Side-chain substitutions in a minibinder against an ArsR/SmtB family regulator

The target was a metalloregulator ArsR/SmtB family transcription factor from Saccharibacter.

Target sequence: MMAETKQELLCHKVPVTEEQCRSLADEMRVLAQPQRLMILLLLRQQRCMVADIERLTGITQPMLSQYLGQLRRAELVVSERVGRKIFYRLAQTITAQKAQDLLAILVPETSLDSASDEEKSASSEEWPSYGHGAMFAQLL

Starting minibinder: SDEEDEADLSDVEKRYLRYARQVAEEFGDLDALERVYFGAFEEGDGDLSESFKRKFARIYLEVRRRNA

In silico complex, binder last:
């Protein structure tokens, strides 16, 4: 009885296309790597300078740049310039929200409540002229 | 004139050019190259030489051409 009911549900049309499943798998593949997870979980707590990410995760150059590039391309993180510093934070994209919702299930924040940085939030500014390849080209 | 340009590079800049060449060779990833540049910018306290910028741009444009 249960096997027949389960078989019947599995025989219904697949509610998504192969292309949709491929896209979902690509999104999950970005998360399926320890160093990228460490970066995302760190940035969930607070934005970080590049030097802080390196120090706190133990990921050194050039691999840190590779992982950050992968996360940026996946629209999971953004960079912000504040004076002479470069900060990274979680992106505000739909893709980033989905990733954070999944990570909240897998790694709940309730055991580690860091109420940090409220006094310093006023210094955060997005890098308005540095939003994509255009910013980098200007720096050359 | 690569020798002349190298004499103008700081130790930080030399290290980050090495990172850039590794990323270009091993991954060919323009986003990663941008992250290398940002790392150099921050560690160099916002002060990157023209020699560094020229050498970095050469690496970046070569990767960009290959990826095109």
């Amino acid at each position: 009885m249960m096997a027949e009911t389960k078989q019947e549900l599995l025989c219904h049309k697949v509610p998504v296309t192969e292309e949709q499943c491929r896209s979902l798998a690509d999104e999950m593949r970005v998360l399926a790597q320890p160093q990228r997870l460490m970066i995302l979980l760190l940035l969930r707590q607070q934005r970080c300078m590049v030097a802080d990410i390196e120090r706190l995760t133990g990921i050194t150059q050039p691999m840190l740049s590779q992982y950050l590039g992968q996360l940026r391309r996946a629209e999971l993180v953004v960079s912000e310039r504040v004076g002479r510093k470069i900060f990274y934070r979680l992106a505000q994209t739909i893709t980033a929200q989905k990733a954070q919702d999944l990570l909240a299930i897998l790694v709940p924040e309730t055991s580690l409540d860091s109420a940090s940085d409220e006094e310093k939030s006023a210094s955060s500014e997005e890098w308005p002229s540095y939003g994509h390849g255009a910013m980098f080209a200007q720096l050359l | 004139s690569d020798e002349e340009d190298e004499a103008d590079l700081s130790d930080v800049e030399k290290r980050y050019l090495r990172y850039a060449r590794q990323v270009a060779e091993e991954f060919g990833d323009l986003d990663a190259l941008e992250r290398v540049y940002f790392g150099a910018f921050e560690e160099g306290d916002g002060d990157l030489s023209e020699s560094f910028k020229r050498k970095f741009a050469r690496i970046y444009l070569e990767v960009r051409r290959r990826n095109a």

All structures and binding outcomes here were computed rather than measured.

Mutant 1. Per the model, Y19H/D45Y weakened binding relative to the starting design, the first incumbent. Binder Tyr19 had rested against target Gln61 and Pro62, while the loop residue Asp45 formed a salt bridge with target Arg84. The mutant could not be placed reliably, so either the smaller ring or the lost charge may have been responsible.

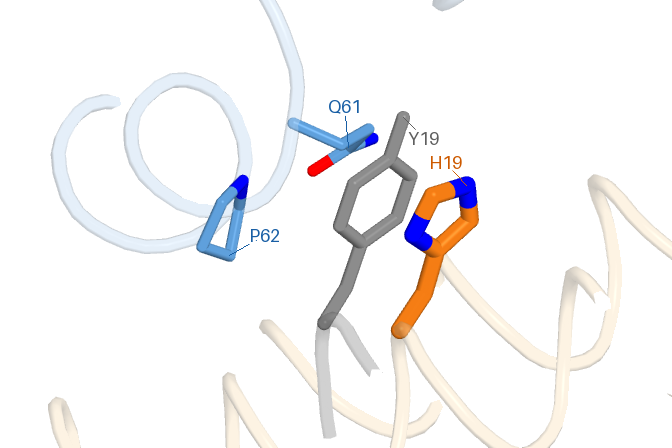
Y19H near target Gln61 and Pro62, with the old side chain gray, the new one orange and target residues blue. Each close-up shows one of several predicted models, with close polar atoms joined by dashes; the text counts only contacts that most of the models share.

Mutant 2. Taken alone, F38L was predicted to bind far more tightly than the incumbent. In the binder's third helix, Phe38 had contacted target Ser79, Ile86 and Met135. Leucine kept Ile86 and reached Leu139, and binder Glu42 also settled against Ile86, suggesting that the ring had been too bulky here. This mutant became the incumbent.

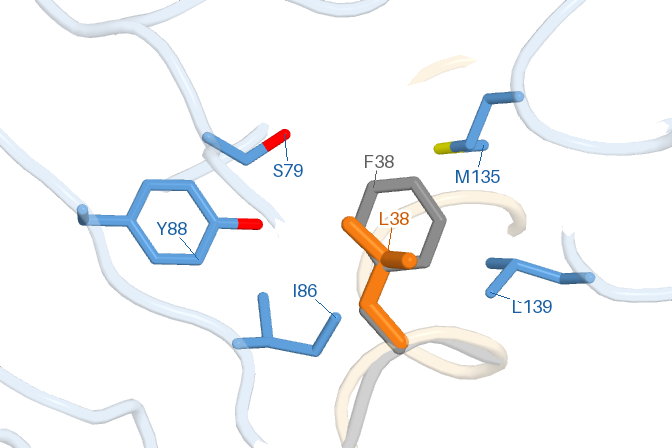
F38L among target Ser79, Ile86, Tyr88, Met135 and Leu139.

Mutant 3. Next came E42N, which gave a much looser binder in the model. Binder Glu42 had lain against target Met49, Val50, Lys85 and Ile86, hydrogen bonding to the backbone of Val50 and Ala51. No dependable pose emerged. In this setting, the shorter, neutral asparagine probably could not replace those bonds.

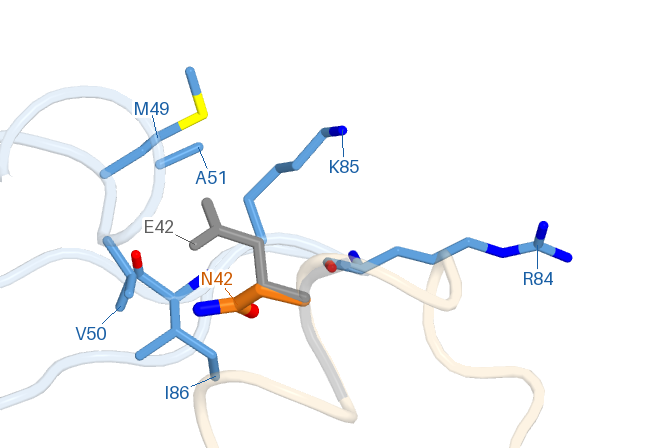
E42N overlaid on the earlier pose, near target Val50, Ala51, Lys85 and Ile86.

Mutant 4. With Y60E built in, the binder was expected to be a far looser partner, and its position became uncertain. Tyr60, in the binder's fourth helix, had leaned on target Phe136. Glutamate presumably made a poor substitute for a ring beside that nonpolar surface.

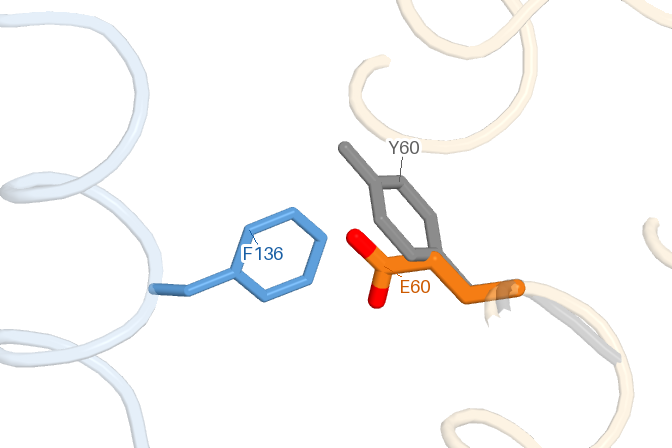
Y60E overlaid on the earlier pose, beside target Phe136.

Mutant 5. In the computational screen, F27L/F41R/K53S was predicted to weaken binding sharply. Binder Phe27 had covered target Met63 and Gln66, Phe41 had met Arg81, Arg84, Ile86 and Leu139, and Lys53 only grazed Leu139. An arginine among target arginines could have been repelled, but without a reliable pose or separate substitutions the cause stayed open.

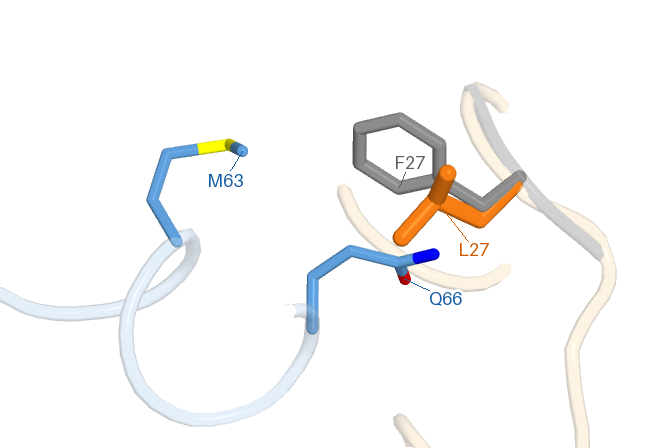
F27L overlaid on the earlier pose, beside target Met63 and Gln66.

Mutant 6. After D29G/F56L, modelled binding fell steeply and no trustworthy complex formed. The binder's loop residue Asp29 had hydrogen bonded to target Gln66 and paired with Arg73, while Phe56 lay on target Phe136. Glycine removed the carboxylate and leucine removed the ring, and either loss could have mattered.

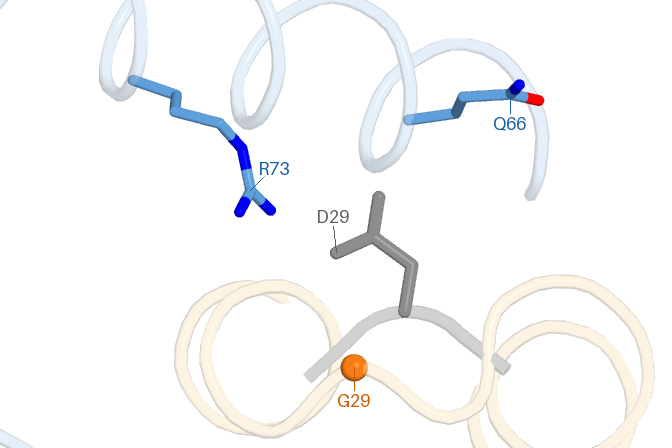
D29G near target Gln66 and Arg73.

Mutant 7. The D31E/Y60L variant was predicted to bind far less tightly than the incumbent, with no settled pose. Binder Asp31 had sat over target Gly69, forming salt bridges with Arg72 and Arg73. Glutamate kept the charge but may have been too long. Alternatively, leucine may have failed to replace binder Tyr60 against target Phe136, which would agree with mutant 4.

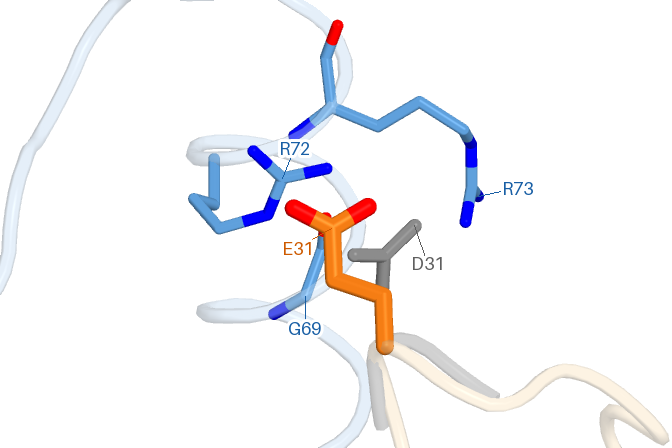
D31E overlaid on the earlier pose, near target Gly69, Arg72 and Arg73.

Mutant 8. When E34V was evaluated, the model returned a much looser binder that it could not position with confidence. Binder Glu34 had stretched along target Met135 and Phe136. Although those neighbors are nonpolar, valine did not suit the site, perhaps because it is short, uncharged and less comfortable in a helix.

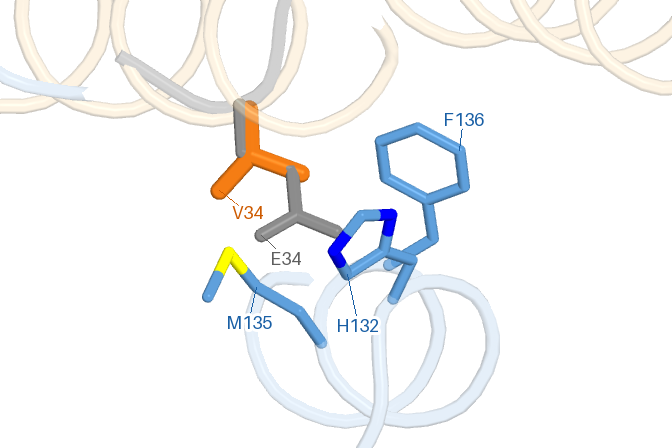
E34V near target His132, Met135 and Phe136.

Mutant 9. Introducing Y19F/F27L/E34D made the binder a far weaker predicted partner. These mild-looking substitutions removed a hydroxyl near target Gln61 and Pro62, a ring near Met63 and Gln66, and some reach toward Met135 and Phe136. The pose was unresolved, and no single substitution could be blamed.

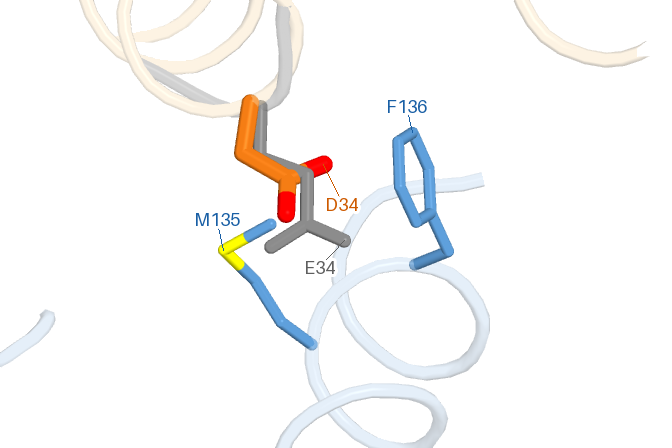
E34D overlaid on the earlier pose, near target Met135 and Phe136.

Mutant 10. E34V/R35N was predicted to weaken binding. Binder Arg35 had contacted target Ser65, Leu68 and Gly69 and hydrogen bonded to Ser79 and Tyr88, but lay near the like-charged Arg72. Asn35 bonded to Arg72, Tyr88 and the Ser65 backbone, while Val34 left Met135 and Phe136 and only brushed Arg72. The decline was smaller than with E34V alone, hinting that replacing Arg35 offset some damage.

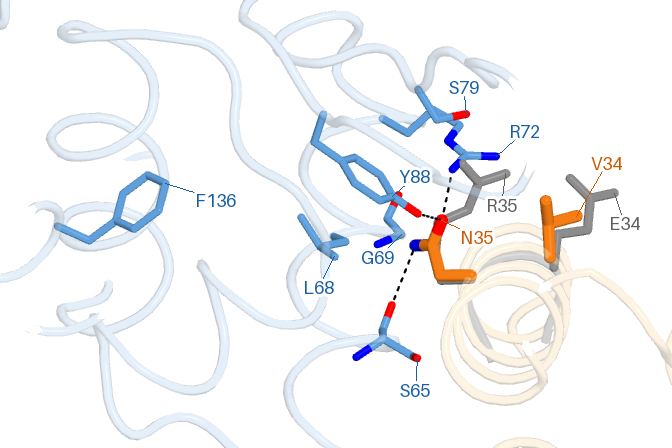
R35N and E34V near target Ser65, Leu68, Arg72, Tyr88 and Phe136.

Mutant 11. Per the model, R35V/V36L moved binding upward. Binder Val35 kept contact with target Ser65, Leu68 and Tyr88 without arginine's hydrogen bonds or charge, and Leu36 stayed on Ser65 but lost a backbone hydrogen bond. Binder Glu34 gained a salt bridge with target Arg72, while Glu42 let go of Val50. Relief of repulsion near Arg72 plausibly helped, although neither substitution was tested alone. The pair was carried forward in the new incumbent.

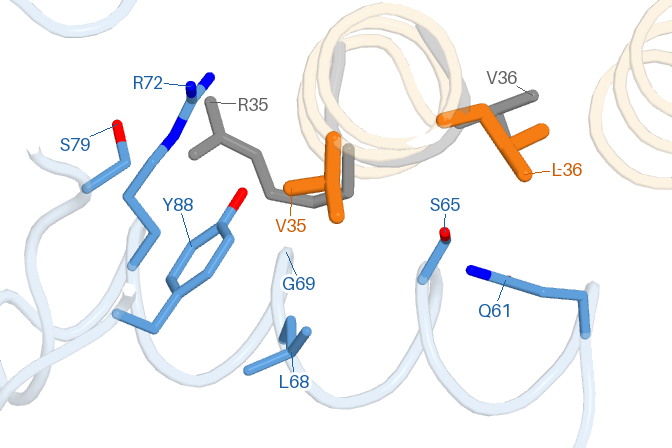
R35V and V36L near target Ser65, Leu68, Arg72 and Tyr88.

Mutant 12. Taken together, Y16Q/D31W/Y37I gave far weaker predicted binding than the incumbent. Binder Trp31 lay across target Gly69, Arg72 and Arg73 but could not form aspartate's salt bridges, and binder Asp29 lost its own with Arg73. Ile37 gave up tyrosine's contacts with target Phe136, Leu139 and Leu140, including a hydrogen bond to the Leu139 backbone. Gln16 lost only a marginal touch on target Gln61, so the other changes seemed likelier causes.

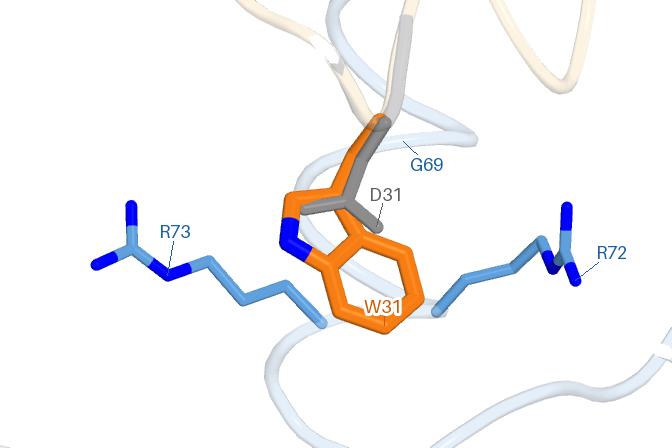
D31W beside target Gly69, Arg72 and Arg73.

Mutant 13. The next candidate, E34I, was a much looser binder in the model. Isoleucine kept the binder in contact with target Arg72 and Phe136 and added His132, but the salt bridge to Arg72 disappeared. The extra packing apparently did not compensate for the lost charge.

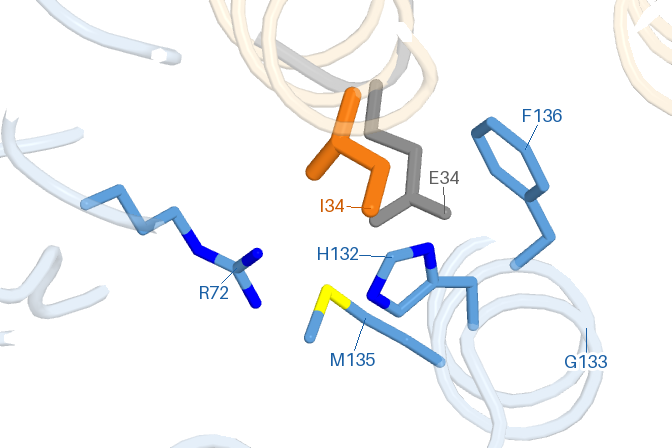
E34I among target Arg72, His132 and Phe136.

Mutant 14. Carrying E34L/V35N, the binder was expected to hold the target far more loosely. Binder Leu34 lay on target Met135 and Phe136, and Asn35 hydrogen bonded to Arg72, Tyr88 and the Ser65 backbone. However, both position 34 and binder Asp31 lost their salt bridges with Arg72, and the new neutral bonds seemingly could not replace them.

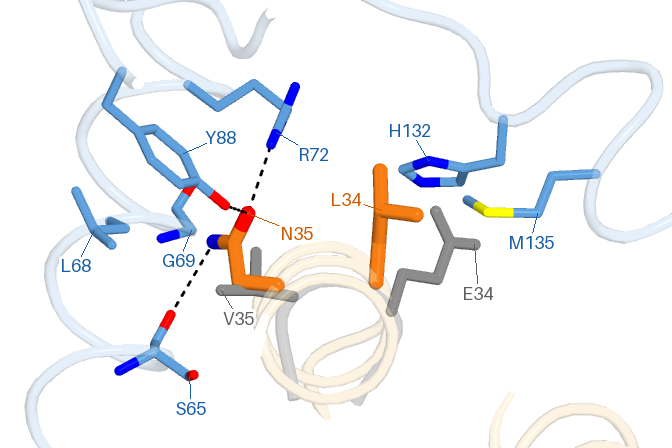
V35N and E34L near target Ser65, Arg72, Tyr88 and Met135.

Mutant 15. In the screen, E34W was predicted to weaken binding. The large ring spread over target Arg72, Trp127, His132, Met135 and Phe136, and binder Asp45 gained a salt bridge with target Arg84. These contacts may explain why it cost less than isoleucine, but it too sacrificed glutamate's pairing with Arg72.

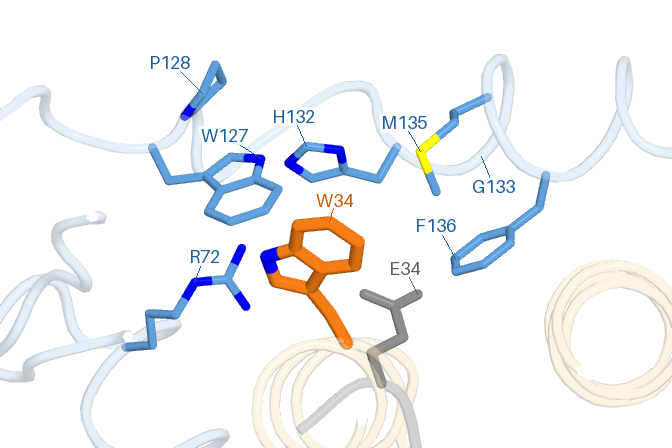
E34W among target Arg72, Trp127, His132, Met135 and Phe136.

Mutant 16. With L38D/G39A/E42N, modelled binding rose. Binder Asp38 left target Met135, kept Ile86 and hydrogen bonded to Tyr88, while Ala39 reached Val50, where glycine had made no steady contact. Asn42 left Met49, stayed on Lys85 and Ile86, and bonded to the Ile86 backbone. E42N had been damaging in mutant 3, but here it had different neighbors, and Glu42 had already lost its hold on Val50. The gain could only be credited to the combination, which became the incumbent.

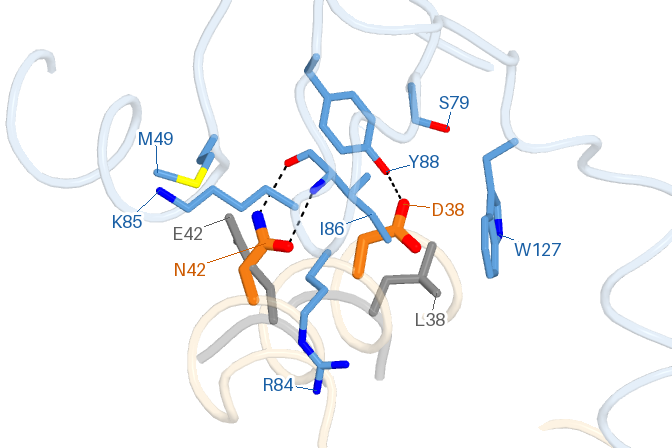
E42N and L38D near target Met49, Lys85, Ile86 and Tyr88.

Mutant 17. On its own, A57L was predicted to bind about as tightly as the incumbent. Binder Ala57 had nestled against target Phe136, Leu139 and Leu140, whereas leucine only skimmed them. Nearby, binder Tyr37 gained contact with Leu139 and Leu61 lost Phe136. The shifts apparently balanced, and alanine was retained.

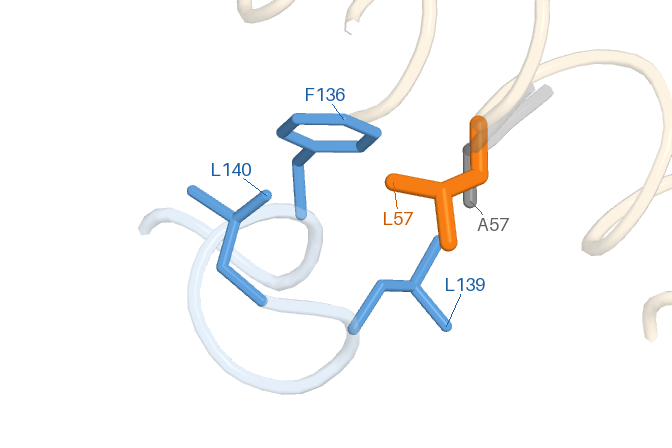
A57L near target Phe136, Leu139 and Leu140.

Mutant 18. Evaluating L61E yielded a binder of much the same predicted strength. Binder Leu61 had touched target Phe136, Ala137 and Leu140, while glutamate made no lasting contact. The lost packing did not explain the tie, unless this edge of the interface contributed little. The incumbent stood.

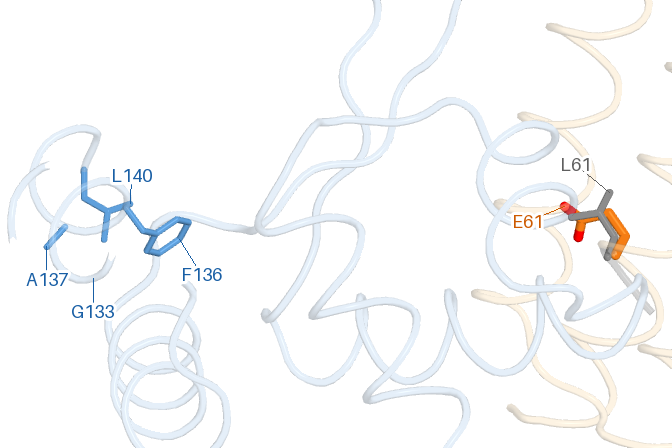
L61E near target Phe136, Ala137 and Leu140.

Mutant 19. Introducing R54F left the binder an essentially unchanged partner in the model. Binder Arg54 had only just reached target Leu139 and Leu140, and phenylalanine engaged neither consistently. The position was probably too peripheral for a ring to help, and the substitution was not kept.

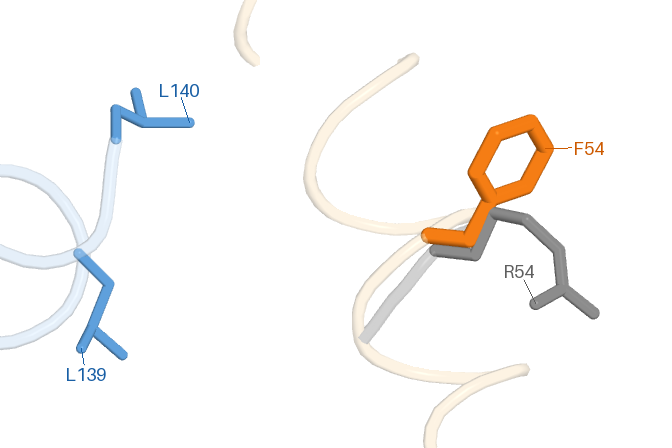
R54F near target Leu139 and Leu140.

The best design overall was mutant 16, which differed from the start by R35V/V36L/L38D/G39A/E42N. It had a confidently modelled interface and was predicted to bind far more tightly than the starting minibinder.

Final sequence: SDEEDEADLSDVEKRYLRYARQVAEEFGDLDALEVLYDAAFNEGDGDLSESFKRKFARIYLEVRRRNA

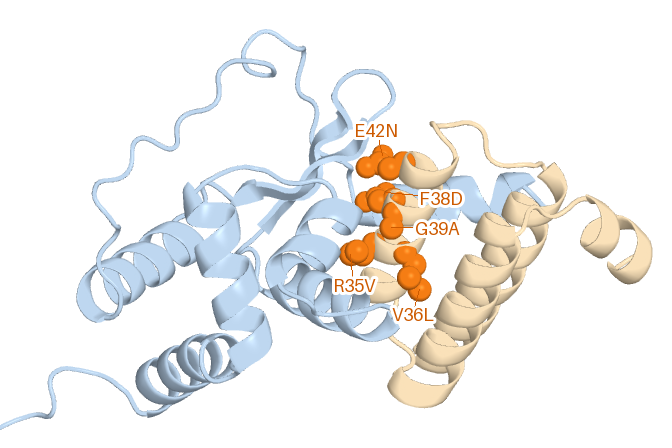
The final complex, with the target pale blue, the binder pale orange and side chains that differ from the start as orange spheres.

The predictions favored acidic binder residues facing target Arg72 and Arg73: aspartate at 29 and 31, and glutamate at 34. The evidence was firmest at 34, where every replacement lowered predicted binding, even those that added packing. Next door at 35, they favored a small, uncharged valine against target Ser65, Leu68 and Tyr88, introduced together with Leu36.

Along the target's strand residues Ile86 and Tyr88, the predictions favored something smaller than phenylalanine at binder position 38. The best arrangement combined hydrogen bonding from Asp38 and Asn42 with Ala39 against target Val50, and is best treated as a set.

The favored design also kept its aromatic residues: Tyr19 by target Pro62, Phe27 by Met63, Phe41 by Ile86, and Tyr37, Phe56 and Tyr60 around Phe136. Of these, only Tyr60 was tested alone. Positions 54, 57 and 61 tolerated the substitutions tried but offered no gain. The predictions argued against removing acids near the target's arginines, placing positive charge beside them, or giving up aromatic cover on Phe136.